The target was a Ryanodine receptor Ryr domain-containing protein from Phycisphaerales, possibly a single domain of it.

Target sequence: MSRPRDVLPPDRLADAAEAALQAAVEFADHNNGAWVYPAALMGTPDQPDCLAPYTKWEIEQACEFLVRLGYIEKRAA

Starting nanobody, numbered sequentially along the chain: QVQLQESGGGLVQAGGSLRLSCAVSGSSLKPVMVDWYRQAPGKQRELVASLALSRFTRYADSVKGRFTITRDNAKNTVYLQMNSLKPEDTAVYYCHATFLSDDEDPTIVDYWGQGTQVTVSS

Folding the sequences together gives this model.
Amino acid sequence: MSRPRDVLPPDRLADAAEAALQAAVEFADHNNGAWVYPAALMGTPDQPDCLAPYTKWEIEQACEFLVRLGYIEKRAA
Amino acid sequence: QVQLQESGGGLVQAGGSLRLSCAVSGSSLKPVMVDWYRQAPGKQRELVASLALSRFTRYADSVKGRFTITRDNAKNTVYLQMNSLKPEDTAVYYCHATFLSDDEDPTIVDYWGQGTQVTVSS
């Protein structure tokens, strides 16, 4: 049902946000500190394994949450 | 209602150590971020340390290497270990916790503690 999938439970959202931040840190470690918006990695050759349990939509929600927290900035892909 | 109770403040000699505690009560949800802020008289409130999610920490440059933020999930408590204290660390320290609501569109809700005084004598 689309409505149940339109809402991430808080625990799931927090877990996805952790994976998104880990992905950004791993990207920066391999790219001279370069920042990446984690959702931009989904479905690419560079996608870190920590993102594998999540759909792109879930990581997009996690990234929007991290933007609201002030932990990351939203960037156009 | 969510309540944050700070403790562990007090008077300490320069070079000494204190451990602040922030006990979180009144919600079955875990906070997604817990921060420590401080405010000295006549100054703006400043972020000291932040613990996001399970392990992502950030520190003000003025406290890096001296302060450590940690969490004890079993006690629903966040700690700020303050070592090598300086008179410049004298301030009221506030715990700040951020939660996700579990509504249709998760919203950010935040709470502040009452503060605990830290005074570092020279």
């Amino acid at each position: 049902m689309s409505r149940p999938r339109d809402v991430l439970p808080p625990d799931r959202l927090a877990d996805a946000a952790e994976a998104a931040l880990q992905a950004a840190v791993e990207f920066a470690d391999h790219n001279n500190g370069a920042w990446v918006y984690p959702a931009a990695l989904m479905g690419t050759p560079d996608q870190p394994d920590c993102l594998a349990p999540y759909t792109k939509w879930e990581i997009e929600q996690a990234c929007e949450f991290l933007v609201r927290l002030g932990y990351i900035e939203k960037r156009a892909a | 209602q969510v309540q944050l109770q700070e403790s562990g403040g007090g008077l300490v000699q320069a070079g000494g150590s204190l451990r602040l505690s922030c006990a979180v009560s009144g919600s079955s949800l875990k906070p997604v971020m817990v921060d420590w802020y401080r405010q000295a008289p006549g100054k703006q409130r400043e972020l000291v340390a932040s613990l996001a999610l399970s392990r992502f920490t950030r520190y003000a440059d003025s406290v890096k290497g001296r302060f450590t933020i940690t969490r004890d999930n079993a006690k629903n408590t966040v700690y700020l270990q303050m070592n090598s204290l300086k008179p410049e660390d004298t301030a009221v320290y506030y715990c700040h916790a951020t939660f996700l609501s579990d509504d249709e569109d998760p919203t950010i809700v935040d709470y502040w503690g009452q503060g605990t005084q830290v005074t570092v004598s020279s």

All structures here were predicted, and every verdict on binding was computed from them rather than measured.

## Mutant 1: A52F, E104P and P106Q

With A52F in CDR2 and E104P and P106Q in CDR3, the nanobody looked like a better binder in the predictions than the starting design. A52 had reached only the target's Y71, whereas F52 also lay against its L21, L66 and L69, a hydrophobic patch well suited to an aromatic ring. P104 still only grazed the target's V7, and Q106 kept the backbone hydrogen bond to its R68. The binder's F56 and R58 lost their contacts with Y71.

Fuller packing at position 52 was a plausible source of the gain, though the edits were not separated. All three passed into the reference, the best design so far.

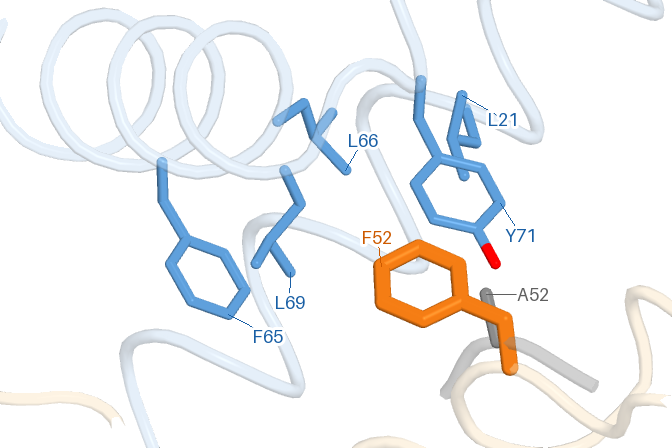
A52F near the target's L21, F65, L66, L69 and Y71, with the old side chain gray, the new one orange and target residues blue. Dashes in these pictures mark polar contacts in a single prediction; only those that persist from model to model count as bonds in the text.

## Mutant 2: S54Y and I108Q

The edits S54Y and I108Q were predicted to reduce affinity sharply. In CDR2, S54 had hydrogen-bonded to the target's E18 through both backbone and side chain. Y54 kept the backbone bond, leaned on D15 and E18, and bonded to D15 instead. In CDR3, polar Q108 scarcely reached the target's L69, where isoleucine had packed. The binder's L100 also lost the target's P10, and Q106 its bond to R68, suggesting a loosened CDR3. Either edit could have been responsible.

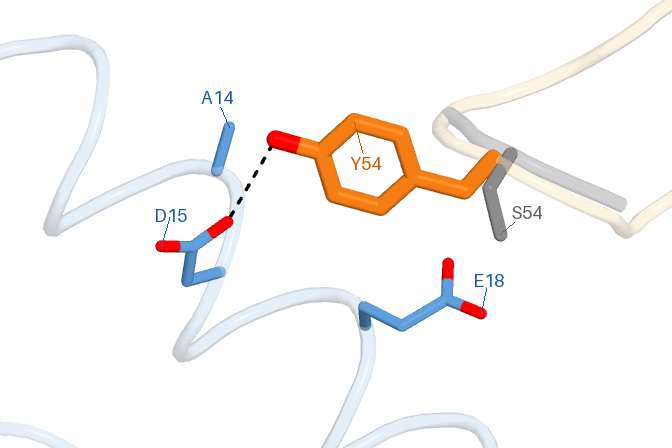
S54Y beside the target's A14, D15 and E18.

## Mutant 3: S54P

For S54P alone, predicted binding moved steeply downward from the reference, and the complex could not be modelled reliably. Proline has neither a hydroxyl nor a backbone NH, so it probably could not replace either of serine's bonds to the target's E18.

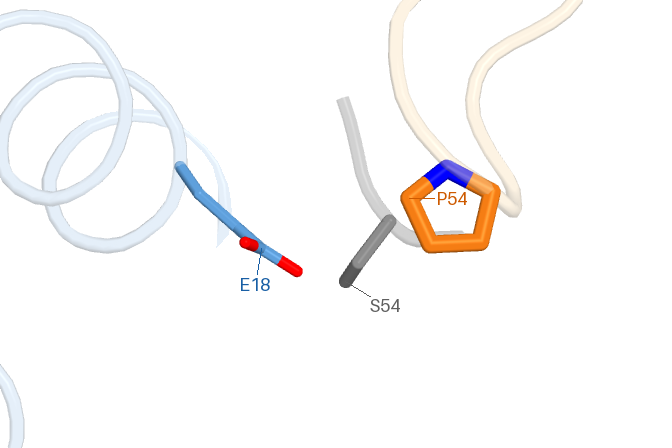
S54P beside the target's E18.

## Mutant 4: L53Y and P104S

The L53Y and P104S mutant looked neither better nor worse than the reference in predicted binding. In CDR2, L53 had rested on the target's A14, A17 and E18; Y53 kept A14, added D15 and hydrogen-bonded to D11. S104, like proline, only brushed the target's V7. The binder's S50 gained a hydrogen bond to Y71, and F52 reached A17 and E18, while F56 lost E18. Gains and losses may have cancelled, and neither edit was kept.

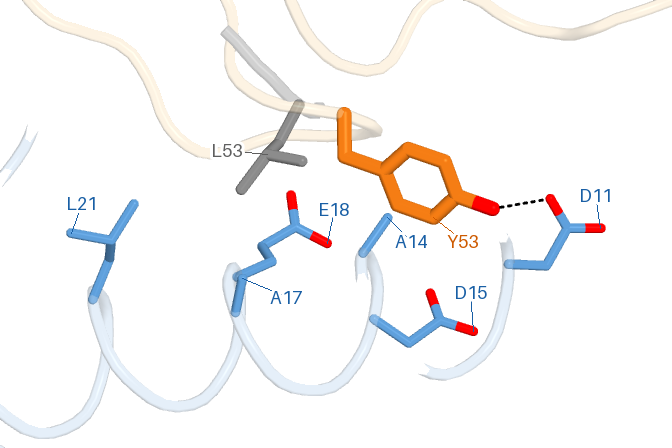
L53Y with the target's D11, A14, D15, A17, E18 and L21.

## Mutant 5: S54L

The S54L edit was computed to be strongly affinity-reducing, and left the binder's placement uncertain. Leucine retains a backbone NH, but puts a hydrocarbon where serine's hydroxyl had met the target's E18. Crowding a carboxylate without offering it a polar partner was the likely cost.

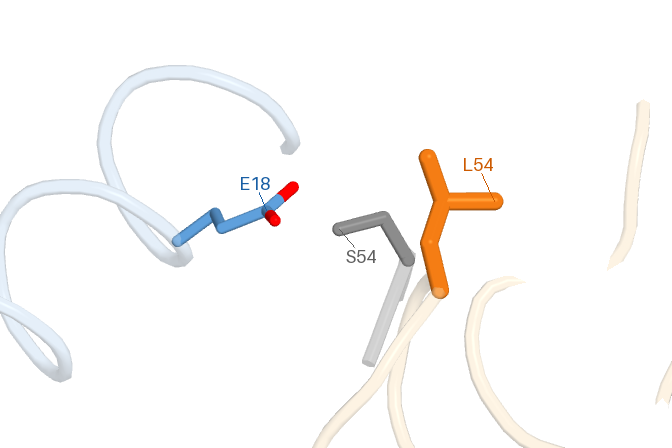
S54L beside the target's E18.

## Mutant 6: F52R

With F52R, the expected direction of binding was sharply downward, and no dependable arrangement of the two chains emerged. F52 had covered the target's L21, L66, L69 and Y71. A charged guanidinium group would presumably give up water there with little in return.

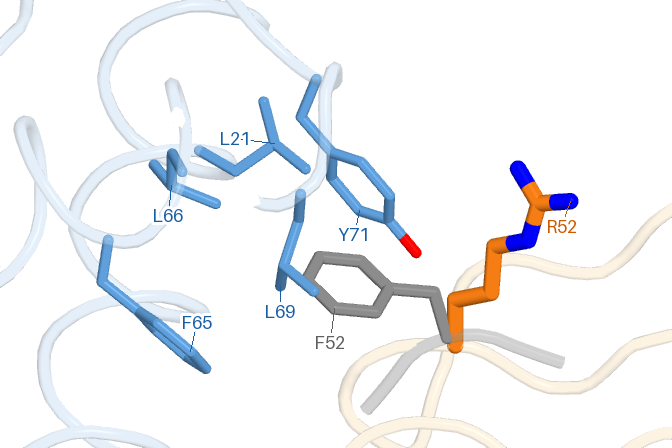
F52R near the target's L21, F65, L66, L69 and Y71.

## Mutant 7: S54N and I108T

The mutant carrying S54N and I108T was predicted to be a far worse binder than the reference. Its docking was too uncertain to show new contacts. Asparagine may have met the target's E18 with poorer geometry than serine, and threonine offers less hydrophobic surface to the target's L69 than isoleucine, but the two effects could not be told apart.

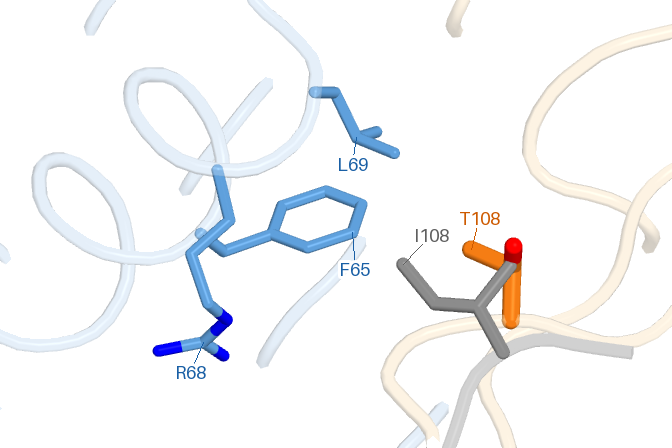
I108T near the target's F65, R68 and L69.

## Mutant 8: L29V and S54N

Together, L29V and S54N were classed as strongly affinity-reducing in the predictions. In CDR1, L29 had packed against the target's P10, whereas the shorter V29 merely skimmed D11. N54 held no consistent contact, so both bonds from this position to the target's E18 were gone. A new hydrogen bond from the binder's Q106 to the backbone of the target's L8 did not compensate. Asparagine at 54 had again accompanied a large loss, though again with another edit present.

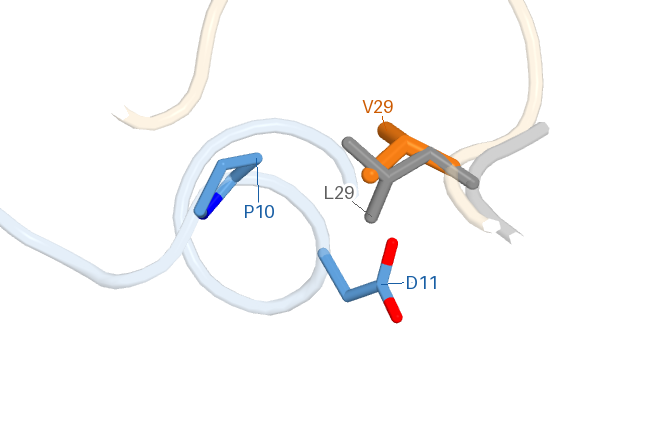
L29V beside the target's P10 and D11.

## Mutant 9: F52K

F52K sent predicted binding far below that of the reference. K52 touched only the target's Y71, giving up L21, L66 and L69. Its neighbors shifted too: the binder's L53 left A14 and gained Y71, and F56 lost E18. As with arginine, a charged side chain seemed a poor match for this hydrophobic patch.

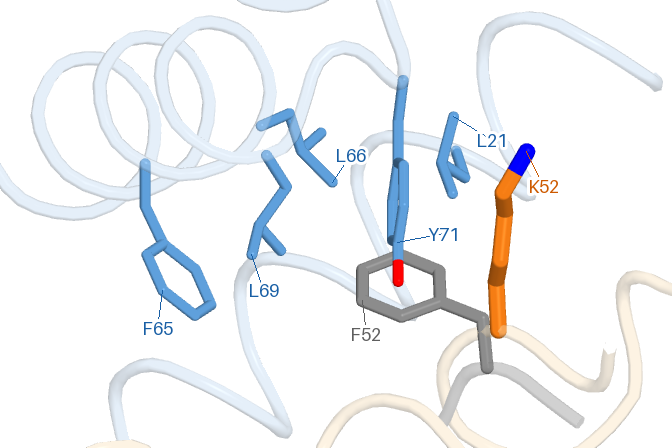
F52K near the target's L21, F65, L66, L69 and Y71.

## Mutant 10: S54G, L100K and S101I

The combination of S54G, L100K and S101I looked like a much weaker binder in the modelling, which found no trustworthy complex. Glycine removed the hydroxyl that had bonded to the target's E18. In CDR3, lysine brought a charge where L100 had nestled against the target's P10, L13 and F65, and isoleucine added bulk where S101 had only grazed P10. No single edit could be assigned the loss.

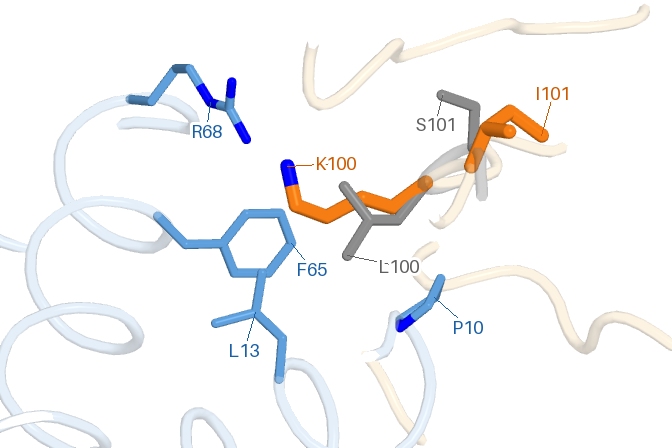
L100K and S101I, with the mutant laid onto the earlier design's pose, near the target's P10, L13, F65 and R68.

## Mutant 11: F56L

The F56L edit carried a large predicted loss of affinity, and the binding position became unclear. In CDR2, F56 had lain against the target's E18 and L21. Since leucine is also hydrophobic, the result suggested that the size and flat shape of the ring mattered.

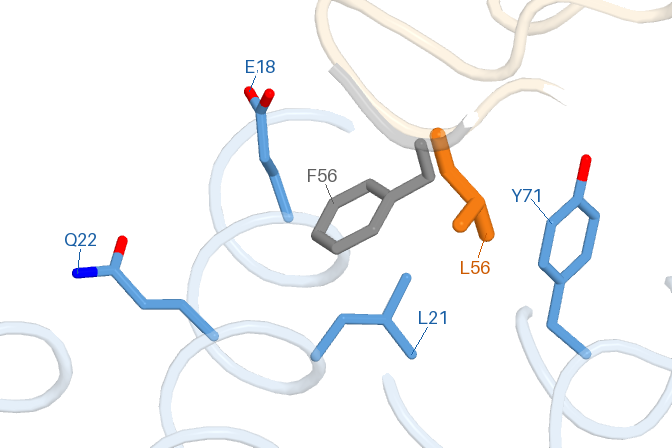
F56L near the target's E18, L21, Q22 and Y71.

## Mutant 12: L29M, F52Y and I108V

For L29M, F52Y and I108V together, computed binding fell steeply, with no reliable model of the contacts. Each edit looked conservative, yet each altered a side chain that packed on the target: L29 on P10, F52 on the hydrophobic patch and I108 on L69. Burying tyrosine's hydroxyl among the target's leucines may have been costly, but this was not tested alone.

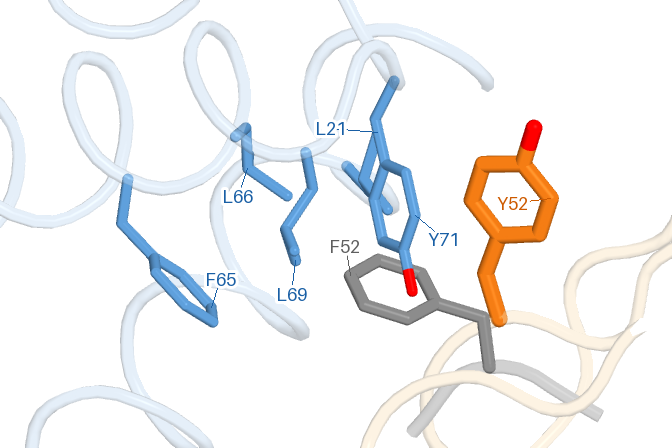
F52Y near the target's L21, F65, L66, L69 and Y71.

## Mutant 13: I108L

The I108L mutant was predicted to bind better than the reference, and replaced it. I108 had packed on the target's L69, while L108 lightly touched F65, R68 and L69. In CDR1, the binder's V32 lost its contact with F65. These contacts did not readily explain the gain, although leucine's different branching may have let CDR3 settle more comfortably.

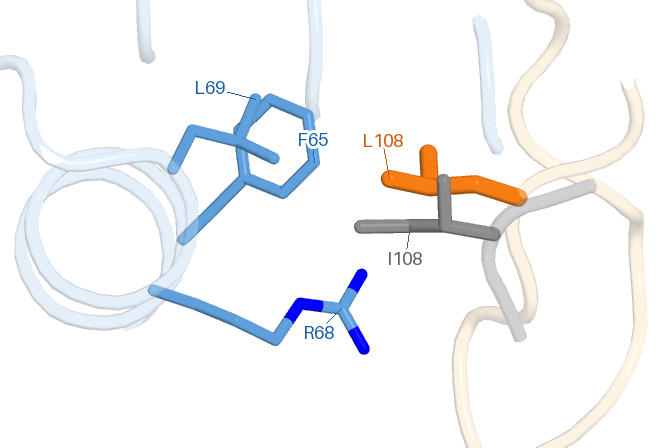
I108L near the target's F65, R68 and L69.

## Mutant 14: F56H and D102V

The pair F56H and D102V was rated strongly affinity-reducing by the calculations. H56 still lay against the target's L21, and hydrogen-bonded to E18 where phenylalanine had packed. In CDR3, V102 rested on the target's P10 just as aspartate had. A smaller, more polar ring at 56 being unfavorable would agree with the F56L result, but D102V could also have contributed.

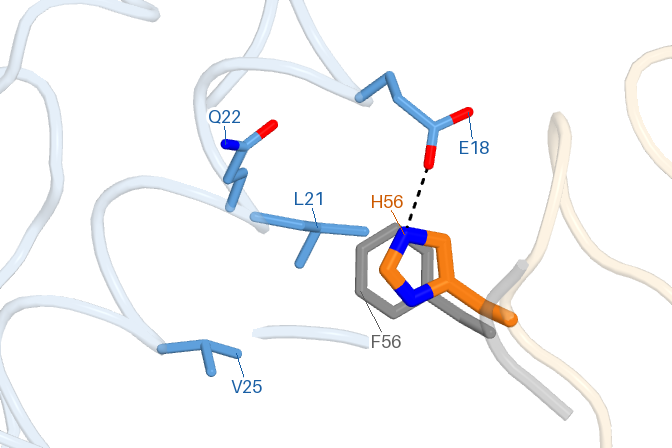
F56H near the target's E18, L21, Q22 and V25.

## Mutant 15: S54K

With S54K, predicted binding moved neither clearly up nor down, and the reference stayed. K54 lost serine's side-chain bond to the target's E18 but kept the backbone bond, lay along E18 and formed a salt bridge with D15. Elsewhere, the binder's D105 lost a backbone hydrogen bond to the target's R68. Position 54 could therefore hold a long side chain, probably because charge pairing on this acidic surface made up for the missing hydroxyl.

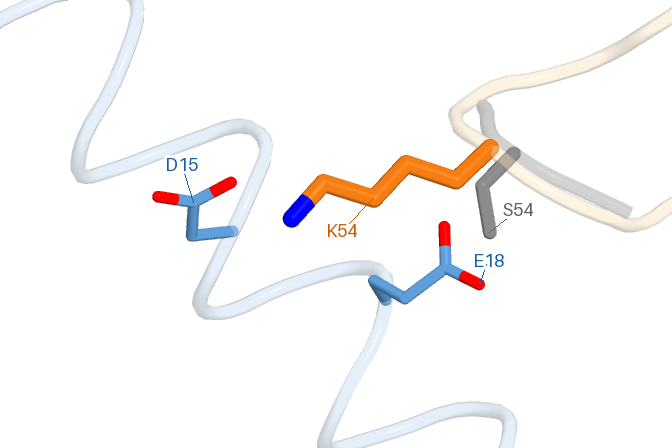
S54K beside the target's D15 and E18.

## Mutant 16: M33L and S101A

The M33L and S101A mutant looked like a better binder than the reference in the predictions, and both edits were carried forward. In CDR1, M33 had packed against the target's Y71, which L33 only brushed. A101, like serine, just grazed the target's P10, and the binder's D105 lost its backbone bond to R68. The contacts offered no explanation for the gain, and neither edit could be credited alone.

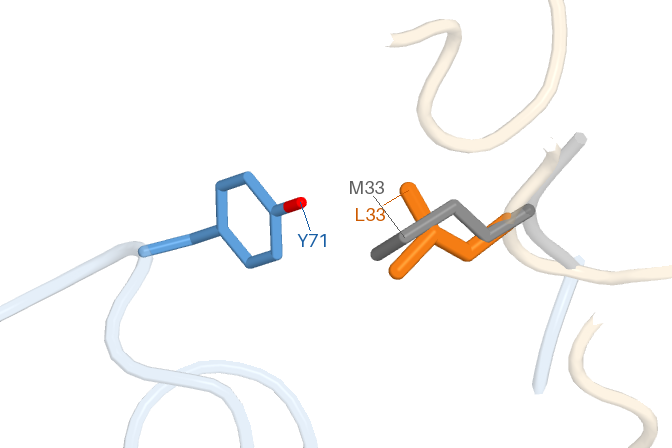
M33L beside the target's Y71.

## Mutant 17: L33K, F52V and S54P

Together, L33K, F52V and S54P were expected to lower affinity greatly, and the binder could not be placed with any certainty. Lysine brought a charge near the target's Y71, valine offered less surface to the hydrophobic patch, and proline removed the groups that had bonded to the target's E18. S54P had already caused a large predicted loss alone, so little could be learned about the other two edits.

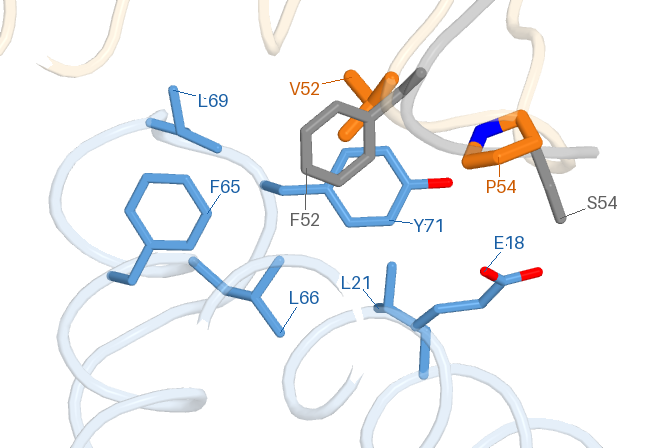
F52V and S54P near the target's E18, L21, F65, L66, L69 and Y71.

## The resulting design

The best design overall was mutant 16, which carried M33L, A52F, S101A, E104P, P106Q and I108L. It was predicted to bind far better than the starting nanobody, with a confidently modelled interface.

Its sequence: QVQLQESGGGLVQAGGSLRLSCAVSGSSLKPVLVDWYRQAPGKQRELVASLFLSRFTRYADSVKGRFTITRDNAKNTVYLQMNSLKPEDTAVYYCHATFLADDPDQTLVDYWGQGTQVTVSS

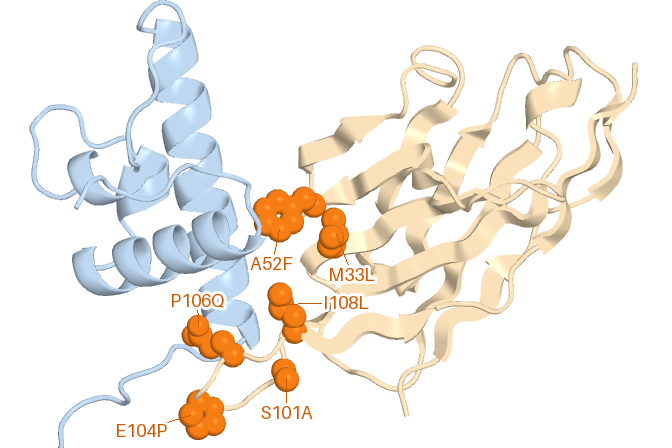
The whole final complex, with the target pale blue, the binder pale orange and the side chains that differ from the start as orange spheres.

## What the target asked of a binder

The predictions favored a CDR2 that combined hydrophobic packing with polar contacts along the target's helical surface. Phenylalanine at binder position 52 covered the target's L21, L66, L69 and Y71, and a second at 56 lay on E18 and L21. Between them, L53 rested on the target's A14, A17 and E18, S54 hydrogen-bonded to E18, and R55, never varied, formed a salt bridge with E18 and a hydrogen bond with Q22. Lysine, pairing with the target's D15, was the only replacement seen to match serine at 54.

In CDR3, the favored design set L100 against the target's P10, L13 and F65, and D102 against P10. Q106 packed on the target's V7 and L13 while keeping a backbone bond to R68. Leucine was preferred to isoleucine at 108, and in the final model it packed on the target's R68 and L69.

The clearest things to avoid, according to the predictions, were a positive charge at binder position 52, proline or leucine at 54, and leucine in place of the ring at 56. Asparagine, glycine or tyrosine at 54, histidine at 56, lysine at 100 and polar residues at 108 were also suspect, though each was tried only alongside other edits.